Changing a nanobody against a Deinococcus biotin/lipoyl-containing protein

The surface this nanobody covers is a patch of strands and loops on a biotin/lipoyl-containing protein from Deinococcus, where acidic side chains lie among prolines, valines and isoleucines. Every structure and change in binding described here comes from computation, and none from experiment.

The target sequence is ATELKLPDVGDNIEQGTVVTALVKAGDSVTEGQPIIEIGTDKAVIEVPAEVTGTVEAVNGTVGDTVKVGGVIATLRGGTSTPAAPARG

The starting nanobody is QVQLQESGGGLVQAGGSLRLSCTASGRTSRIYAMGWFRQAPGKEREFVATVFLWTGRTDYADSVKGRFTISRDNAKNTVYLQMNSLKPEDTAVYYCAASKNYYIPRSENAAYWGQGTQVTVSS

Structure prediction before any mutation:
């Protein structure tokens, strides 16, 4: 499994609060698809999947605090699940 | 590598409008947000606007809210900054920025920068 972590984005942001979990366990995701939105006092941060795969877990619910470096989701890698139809 | 090319700058009278464009080429699948910064002579570079490419969420500096609109065109890998009601204080070099990370508006985390396009607003 691949752990997706809250990245260090600078601006002295050390943590944030989950605003939206954009996926749930069992969902298929593609690399670059935002998984979670984290609110800080400076901006909303969208954290994308770093691999294509299936979501195994989302570590946090709306309102939870997540620190930089904390695991926000776990993905099962590979392209085992067909993607939703593309829209051009 | 990602290359950013700005266009649309120029000289315009106060109260006028311009639309800036920024086209990304290269490995664009790893760009998560694009935005604009500006720098007037003798001043620090300041955030103007950003758009998240997947969701379309936008953010603006207070000084431009209501006057500037950022948008995107997925088919062309292009973002636009529509600048209305321009004022002389909007005069600056406008830089397109793109992020490999998830947040670009005020930070060194922007991975790519364009070379800039001059906007001059005459009184």
């Amino acid at each position: 499994a691949t752990e997706l972590k809250l990245p260090d984005v600078g601006d002295n942001i050390e943590q944030g609060t989950v605003v939206t979990a954009l996926v749930k366990a069992g969902d298929s995701v593609t690399e670059g698809q935002p998984i979670i939105e984290i609110g800080t006092d400076k901006a909303v941060i969208e954290v994308p999947a770093e691999v294509t795969g299936t979501v195994e877990a989302v570590n946090g619910t709306v309102g939870d605090t997540v620190k930089v470096g904390g695991v926000i989701a776990t993905l099962r890698g590979g392209t085992s699940t067909p993607a939703a139809p593309a829209r051009g | 590598q990602v290359q950013l090319q700005e266009s649309g700058g120029g000289l315009v009278q106060a109260g006028g409008s311009l639309r800036l464009s920024c086209t990304a080429s290269g490995r664009t699948s790893r760009i998560y947000a694009m935005g604009w910064f500006r720098q007037a002579p003798g001043k620090e570079r300041e955030f103007v606007a950003t758009v998240f490419l997947w969701t379309g969420r936008t953010d603006y500096a207070d000084s431009v809210k209501g006057r500037f609109t950022i948008s995107r065109d997925n088919a062309k890998n292009t973002v636009y900054l529509q600048m209305n009601s321009l004022k002389p204080e909007d005069t600056a070099v406008y830089y397109c920025a793109a992020s490999k990370n998830y947040y670009i508006p005020r930070s060194e985390n922007a991975a790519y920068w364009g070379q800039g396009t001059q906007v001059t607003v005459s009184s």

Residues are numbered sequentially along each chain, without an antibody numbering scheme. Each mutant is made from the best design so far, called the parent, and compared with it.

Is Trp54Phe predicted to enhance binding, weaken it or leave it alone? Weaken it. In the parent, this CDR2 tryptophan rests on the target's Gln33 and Pro34, while the mutant cannot be placed reliably. The smaller phenyl ring may cover too little of that loop.

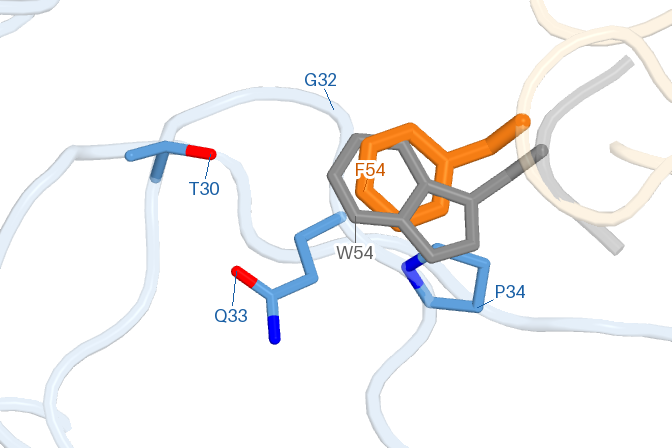
Trp54Phe near target Gln33 and Pro34, with the old side chain gray, the new one orange and target residues blue. Dashes in these pictures mark polar contacts in a single prediction; some don't hold up in repeat predictions, and the text doesn't count them.

Is Asn109Ser expected to increase affinity? No, essentially no change is expected. Neither side chain makes a lasting contact with the target from this CDR3 position, and the parent stays.

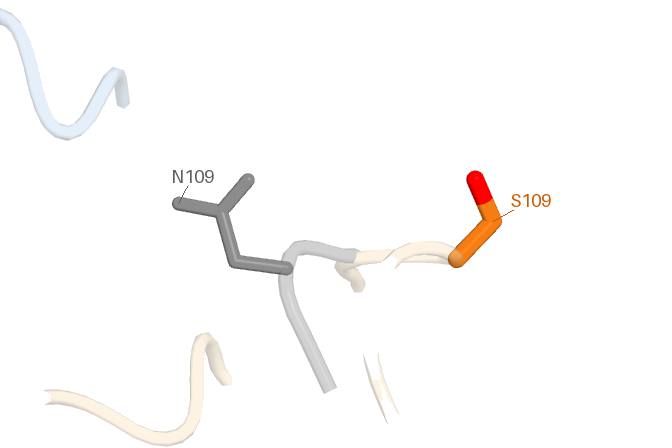
Asn109Ser, with no target residue close enough to draw.

Suppose Tyr32Gln/Thr55Pro were introduced. What would happen? Predicted binding would weaken. Tyr32 in CDR1 lies against the target's Gly32 and Pro48, and Thr55 in CDR2 touches Pro34 and hydrogen bonds to Glu46. The mutant has no dependable pose. Glutamine gives up a ring, and proline loses the hydroxyl and constrains the backbone, so either could be responsible.

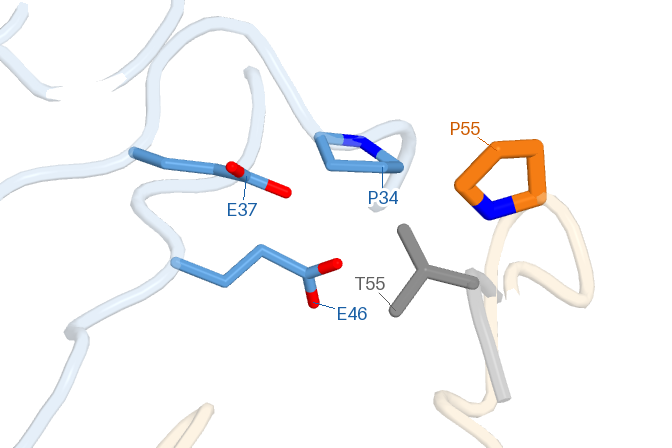
Thr55Pro near target Pro34, Glu37 and Glu46.

How should we class the predicted effect of Arg57Lys? Detrimental. This CDR2 arginine forms salt bridges with the target's Glu37 and Glu46 and leans on Val44. Lysine keeps the charge, yet no clear binding mode emerges, suggesting that arginine's reach and broad guanidinium group matter.

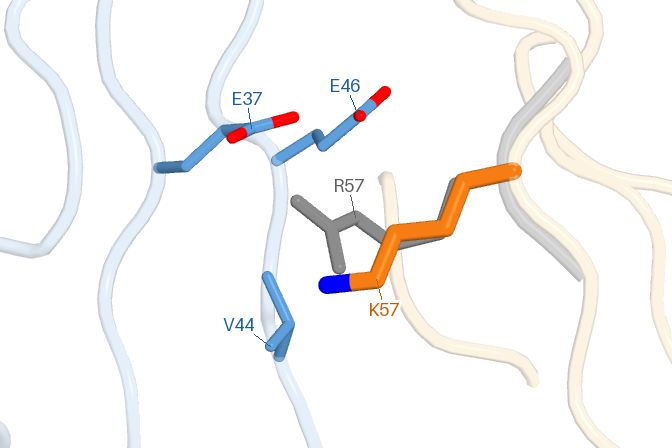
Arg57Lys near target Glu37, Val44 and Glu46.

Should we expect Arg57Lys/Ser107Lys to raise affinity? No, a decrease is expected. Ser107 in CDR3 only grazes the target's Asp11, where a lysine might find an opposite charge. But the placement is again uncertain, so the second change does not appear to make up for losing Arg57.

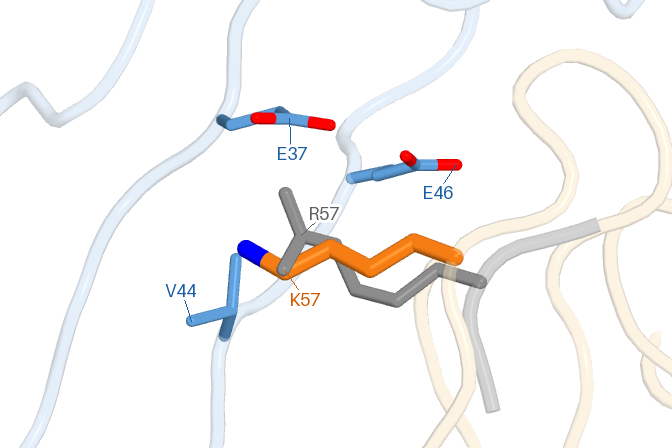
Arg57Lys, from the double mutant, near target Glu37, Val44 and Glu46.

What if Thr55His were made? Modelled binding would drop. Threonine fits against the target's Pro34 and Glu46, hydrogen bonding to the latter, and with histidine the complex is poorly defined. An imidazole can donate a hydrogen bond too, but is probably too bulky to do so here.

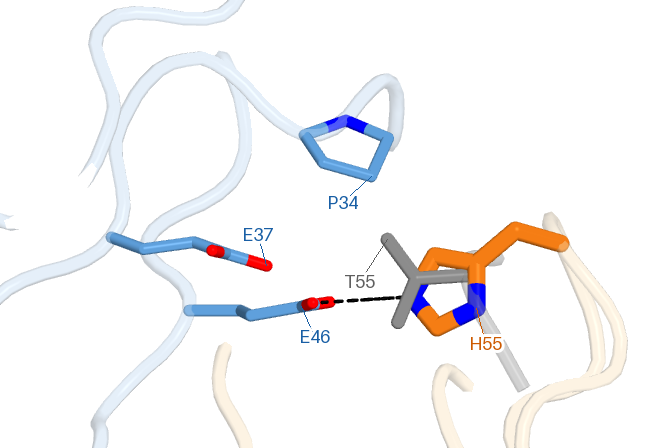
Thr55His near target Pro34, Glu37 and Glu46.

Is Tyr32Leu/Tyr102Ala enhancing, neutral or detrimental in the prediction? Enhancing, and this mutant becomes the parent. The pose shifts, and where Tyr32 met the target's Gly32 and Pro48, Leu32 meets Pro34 and Glu46. Tyr102 in CDR3 spanned Pro7 and the stretch from Ile45 to Pro48, whereas Ala102 touches just Ile45. The binder's Arg30 also settles against its salt-bridge partner, Glu31. Shedding two large rings may let the nanobody seat better, though neither change can be credited separately.

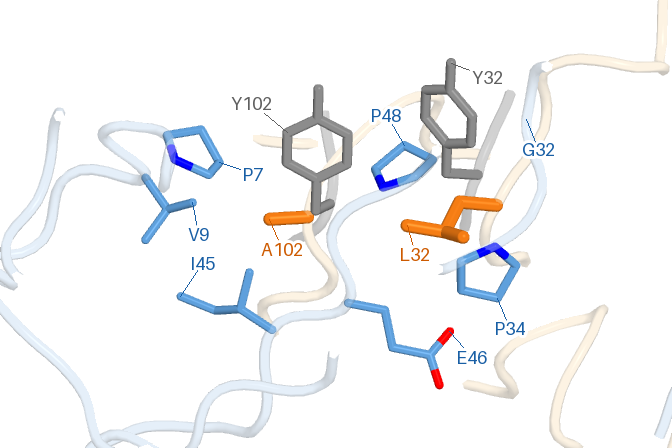
Tyr32Leu/Tyr102Ala near target Pro7, Pro34, Ile45, Glu46 and Pro48.

Is Phe52Trp expected to strengthen binding? No, a large decrease is expected. Phe52 in CDR2 sits against the target's Glu46, and the tryptophan version finds no convincing pose. Several binder residues gather around that glutamate, likely leaving little room for a double ring.

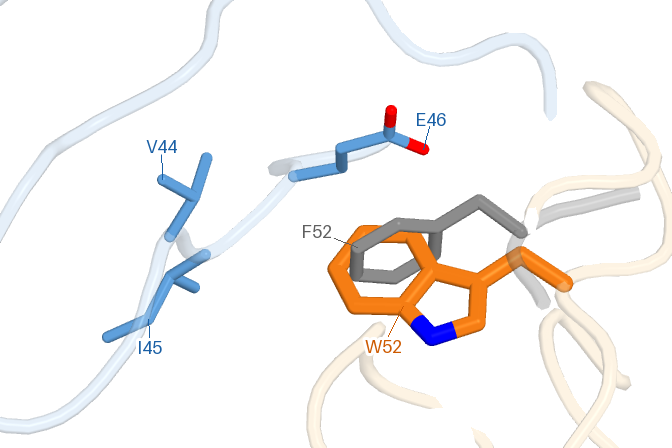
Phe52Trp near target Val44, Ile45 and Glu46.

Suppose we made Asn101Arg/Ile104Phe. How would binding respond? It is predicted to weaken sharply. Neither CDR3 residue holds a steady contact in this parent, and the mutant cannot be positioned with confidence. The contacts offer no explanation, though larger side chains could crowd the loop.

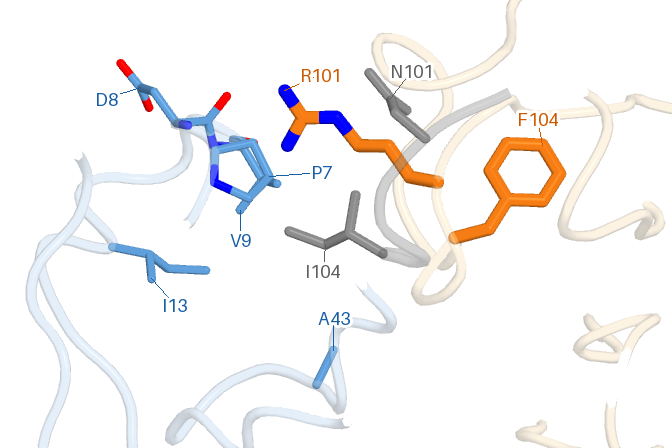
Asn101Arg/Ile104Phe near target Pro7, Asp8, Val9 and Ile13.

Which way does Ser99Asn move predicted affinity? Strongly upward, making this the new parent. Neither serine nor asparagine has a persistent target contact from this spot at the base of CDR3. Elsewhere, the binder's Ala102 trades Ile45 for the target's Pro7 and Val47, and its Leu53 picks up Arg87 in the target's C-terminal tail. Asparagine may act indirectly, by shaping the loop.

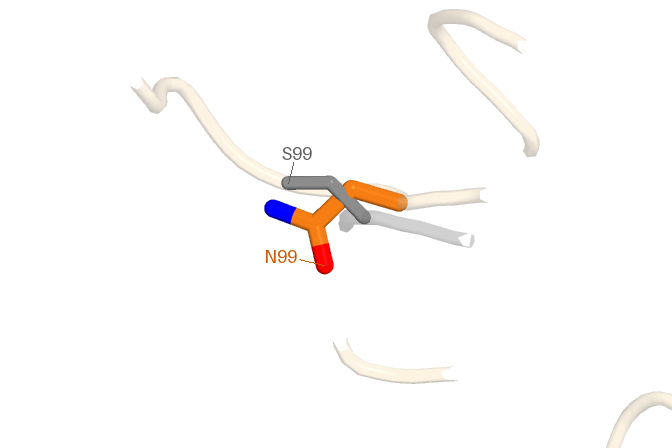
Ser99Asn, with no target residue within drawing range.

Is an increase in affinity expected from Ile104Val/Arg106Glu? No, a steep decrease is expected. Ile104 now rests on the target's Val9, and valine keeps that contact while adding Ile13 and Ile45. CDR3 position 106 only brushes the target's Lys42 with either charge. The binder's Ser107 gains a hydrogen bond to Asp11, while Arg30 loses its packing against Glu31. These contacts do not account for so large a fall.

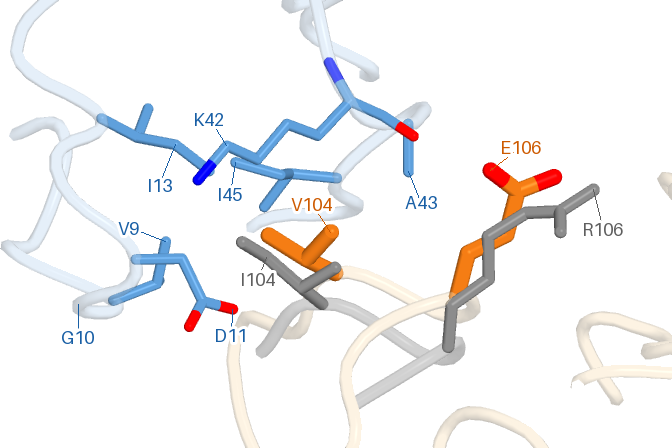
Ile104Val/Arg106Glu near target Val9, Ile13, Lys42 and Ile45.

What would Arg106Lys do by itself? Predicted binding would weaken greatly. Lysine, like arginine, hardly reaches the target's Lys42, yet the binder's Thr28, Leu53 and Trp54 all lose hold of Arg87. Arg106 may help organize the binder in a way that charge alone cannot, and its loss might also explain the previous mutant.

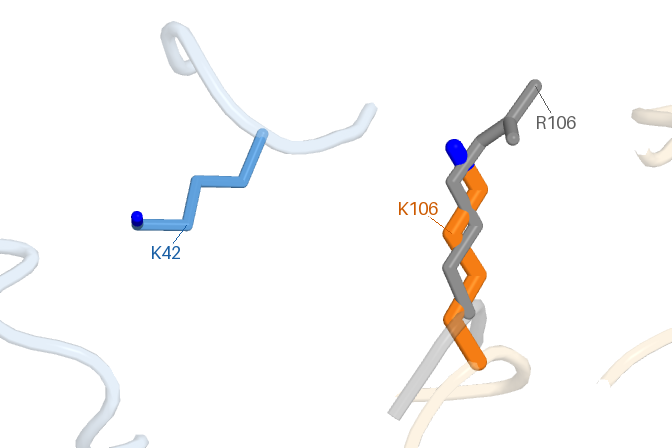
Arg106Lys near target Lys42.

Would Leu32His/Arg106Glu be classed as enhancing, neutral or detrimental? Severely detrimental, by prediction. The parent's Leu32 nestles among the target's Pro34, Glu46 and Pro48, Arg106 skims Lys42, and the mutant has no trustworthy pose. Polar histidine may suit the prolines poorly, but removing Arg106 could be enough to explain the result.

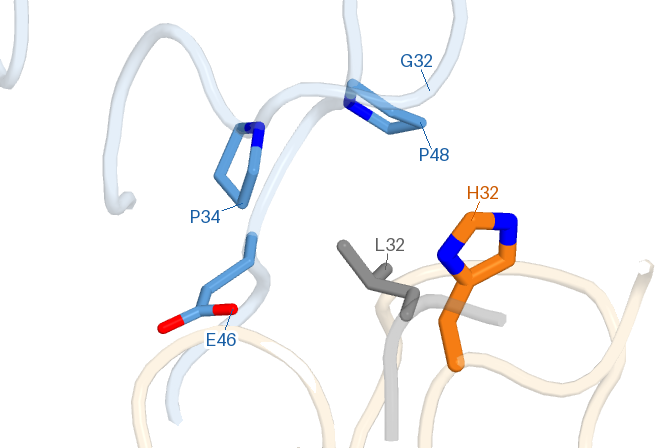
Leu32His near target Gly32, Pro34, Glu46 and Pro48.

Is Arg57Tyr expected to improve affinity? No, a major loss is expected. Tyrosine keeps arginine's contact with the target's Val44 but cannot make its salt bridge to Glu37. The binder's Thr55 also loses its packing on Glu46, and Thr28 and Leu53 release Arg87. Together with the lysine result, this suggests the site needs both arginine's charge and its shape.

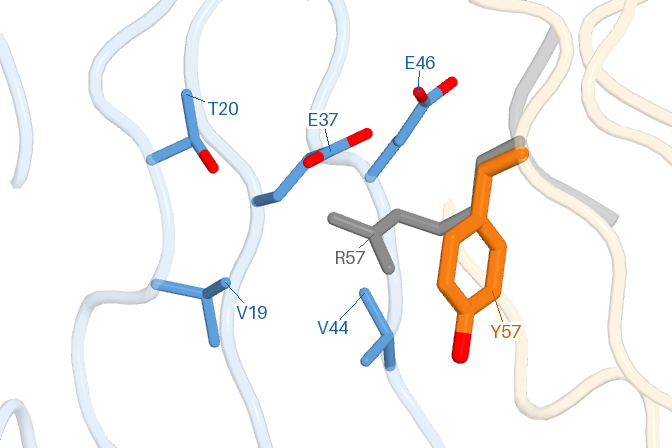
Arg57Tyr near target Glu37, Val44 and Glu46.

Suppose Ala102Gly/Ser107Asp were introduced. What then? Modelled binding would fall a long way. Alanine's contacts with the target's Pro7 and Val47 give way to glancing ones with Val44, Ile45 and Glu46, and Asp107 puts a negative charge beside the target's Asp11, which serine only grazed. The pose shifts, bringing the binder's Phe52 onto Val44 and Tyr103 onto Val9, but taking Ile104 off Val9 and Thr28 and Asn74 off Arg87. The missing methyl group and charge repulsion are both plausible causes.

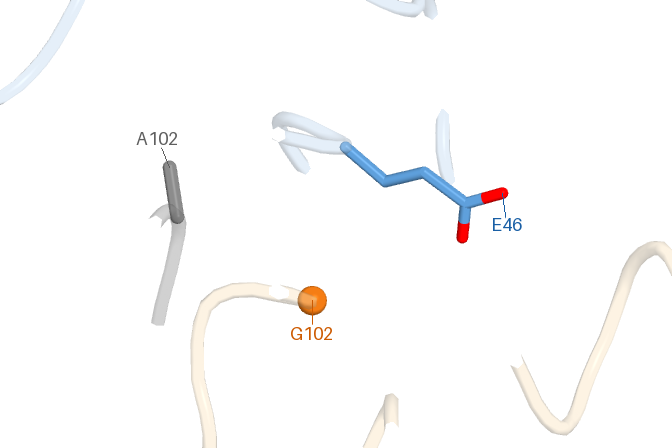
Ala102Gly near target Glu46.

How does the predicted effect of Ser29Gln/Ala102Lys rate? Strongly detrimental. Ser29 in CDR1 lightly touches the target's Arg87 and Ala102 fits against Pro7 and Val47, but neither replacement keeps a stable contact. The binder's Ile104 leaves Val9, although Asn74 gains a hydrogen bond to the Arg87 backbone and Tyr103 reaches Ile45. A long, charged lysine seems ill suited to alanine's nonpolar niche, but the two changes are not separated.

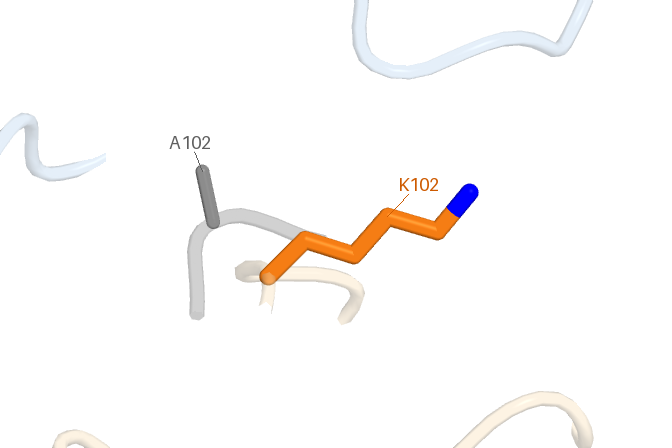
Ala102Lys, with no target residue near enough to show.

The best design overall carries Tyr32Leu/Ser99Asn/Tyr102Ala. It is predicted to bind far better than the start, with moderate confidence in the modelled interface.

Its sequence is QVQLQESGGGLVQAGGSLRLSCTASGRTSRILAMGWFRQAPGKEREFVATVFLWTGRTDYADSVKGRFTISRDNAKNTVYLQMNSLKPEDTAVYYCAANKNAYIPRSENAAYWGQGTQVTVSS

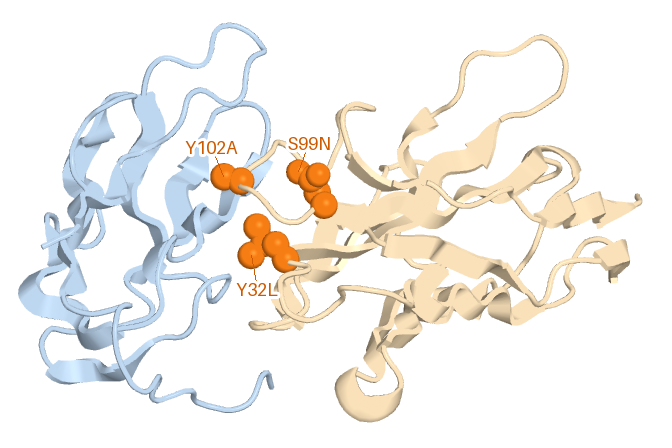
The final complex, with the target pale blue, the binder pale orange and the side chains that differ from the start as orange spheres.

The predictions favor a binder that meets the target's acidic strands with a closely fitted CDR2: arginine at 57 for Glu37, a small hydrogen-bonding threonine at 55 and phenylalanine at 52 for Glu46, and tryptophan at 54 over Gln33 and Pro34. The binder's Arg30 pairs with Glu31, while its Thr28, Leu53, Trp54 and framework Asn74 and Asn77 hold the target's tail around Arg87.

On the nonpolar patches, the predictions favor modest aliphatic side chains, with Leu32 between the target's Pro34 and Pro48, Ala102 against Pro7 and Val47, and Ile104 on Val9, though none is tested alone. They also favor the binder's Asn99 and Arg106, despite little or no direct contact. They argue against extra bulk at 52 or 55, a smaller ring at 54, and even lysine in place of arginine at 57 or 106. More tentatively, they discourage glycine or lysine at 102 and an acidic side chain facing the target's Asp11.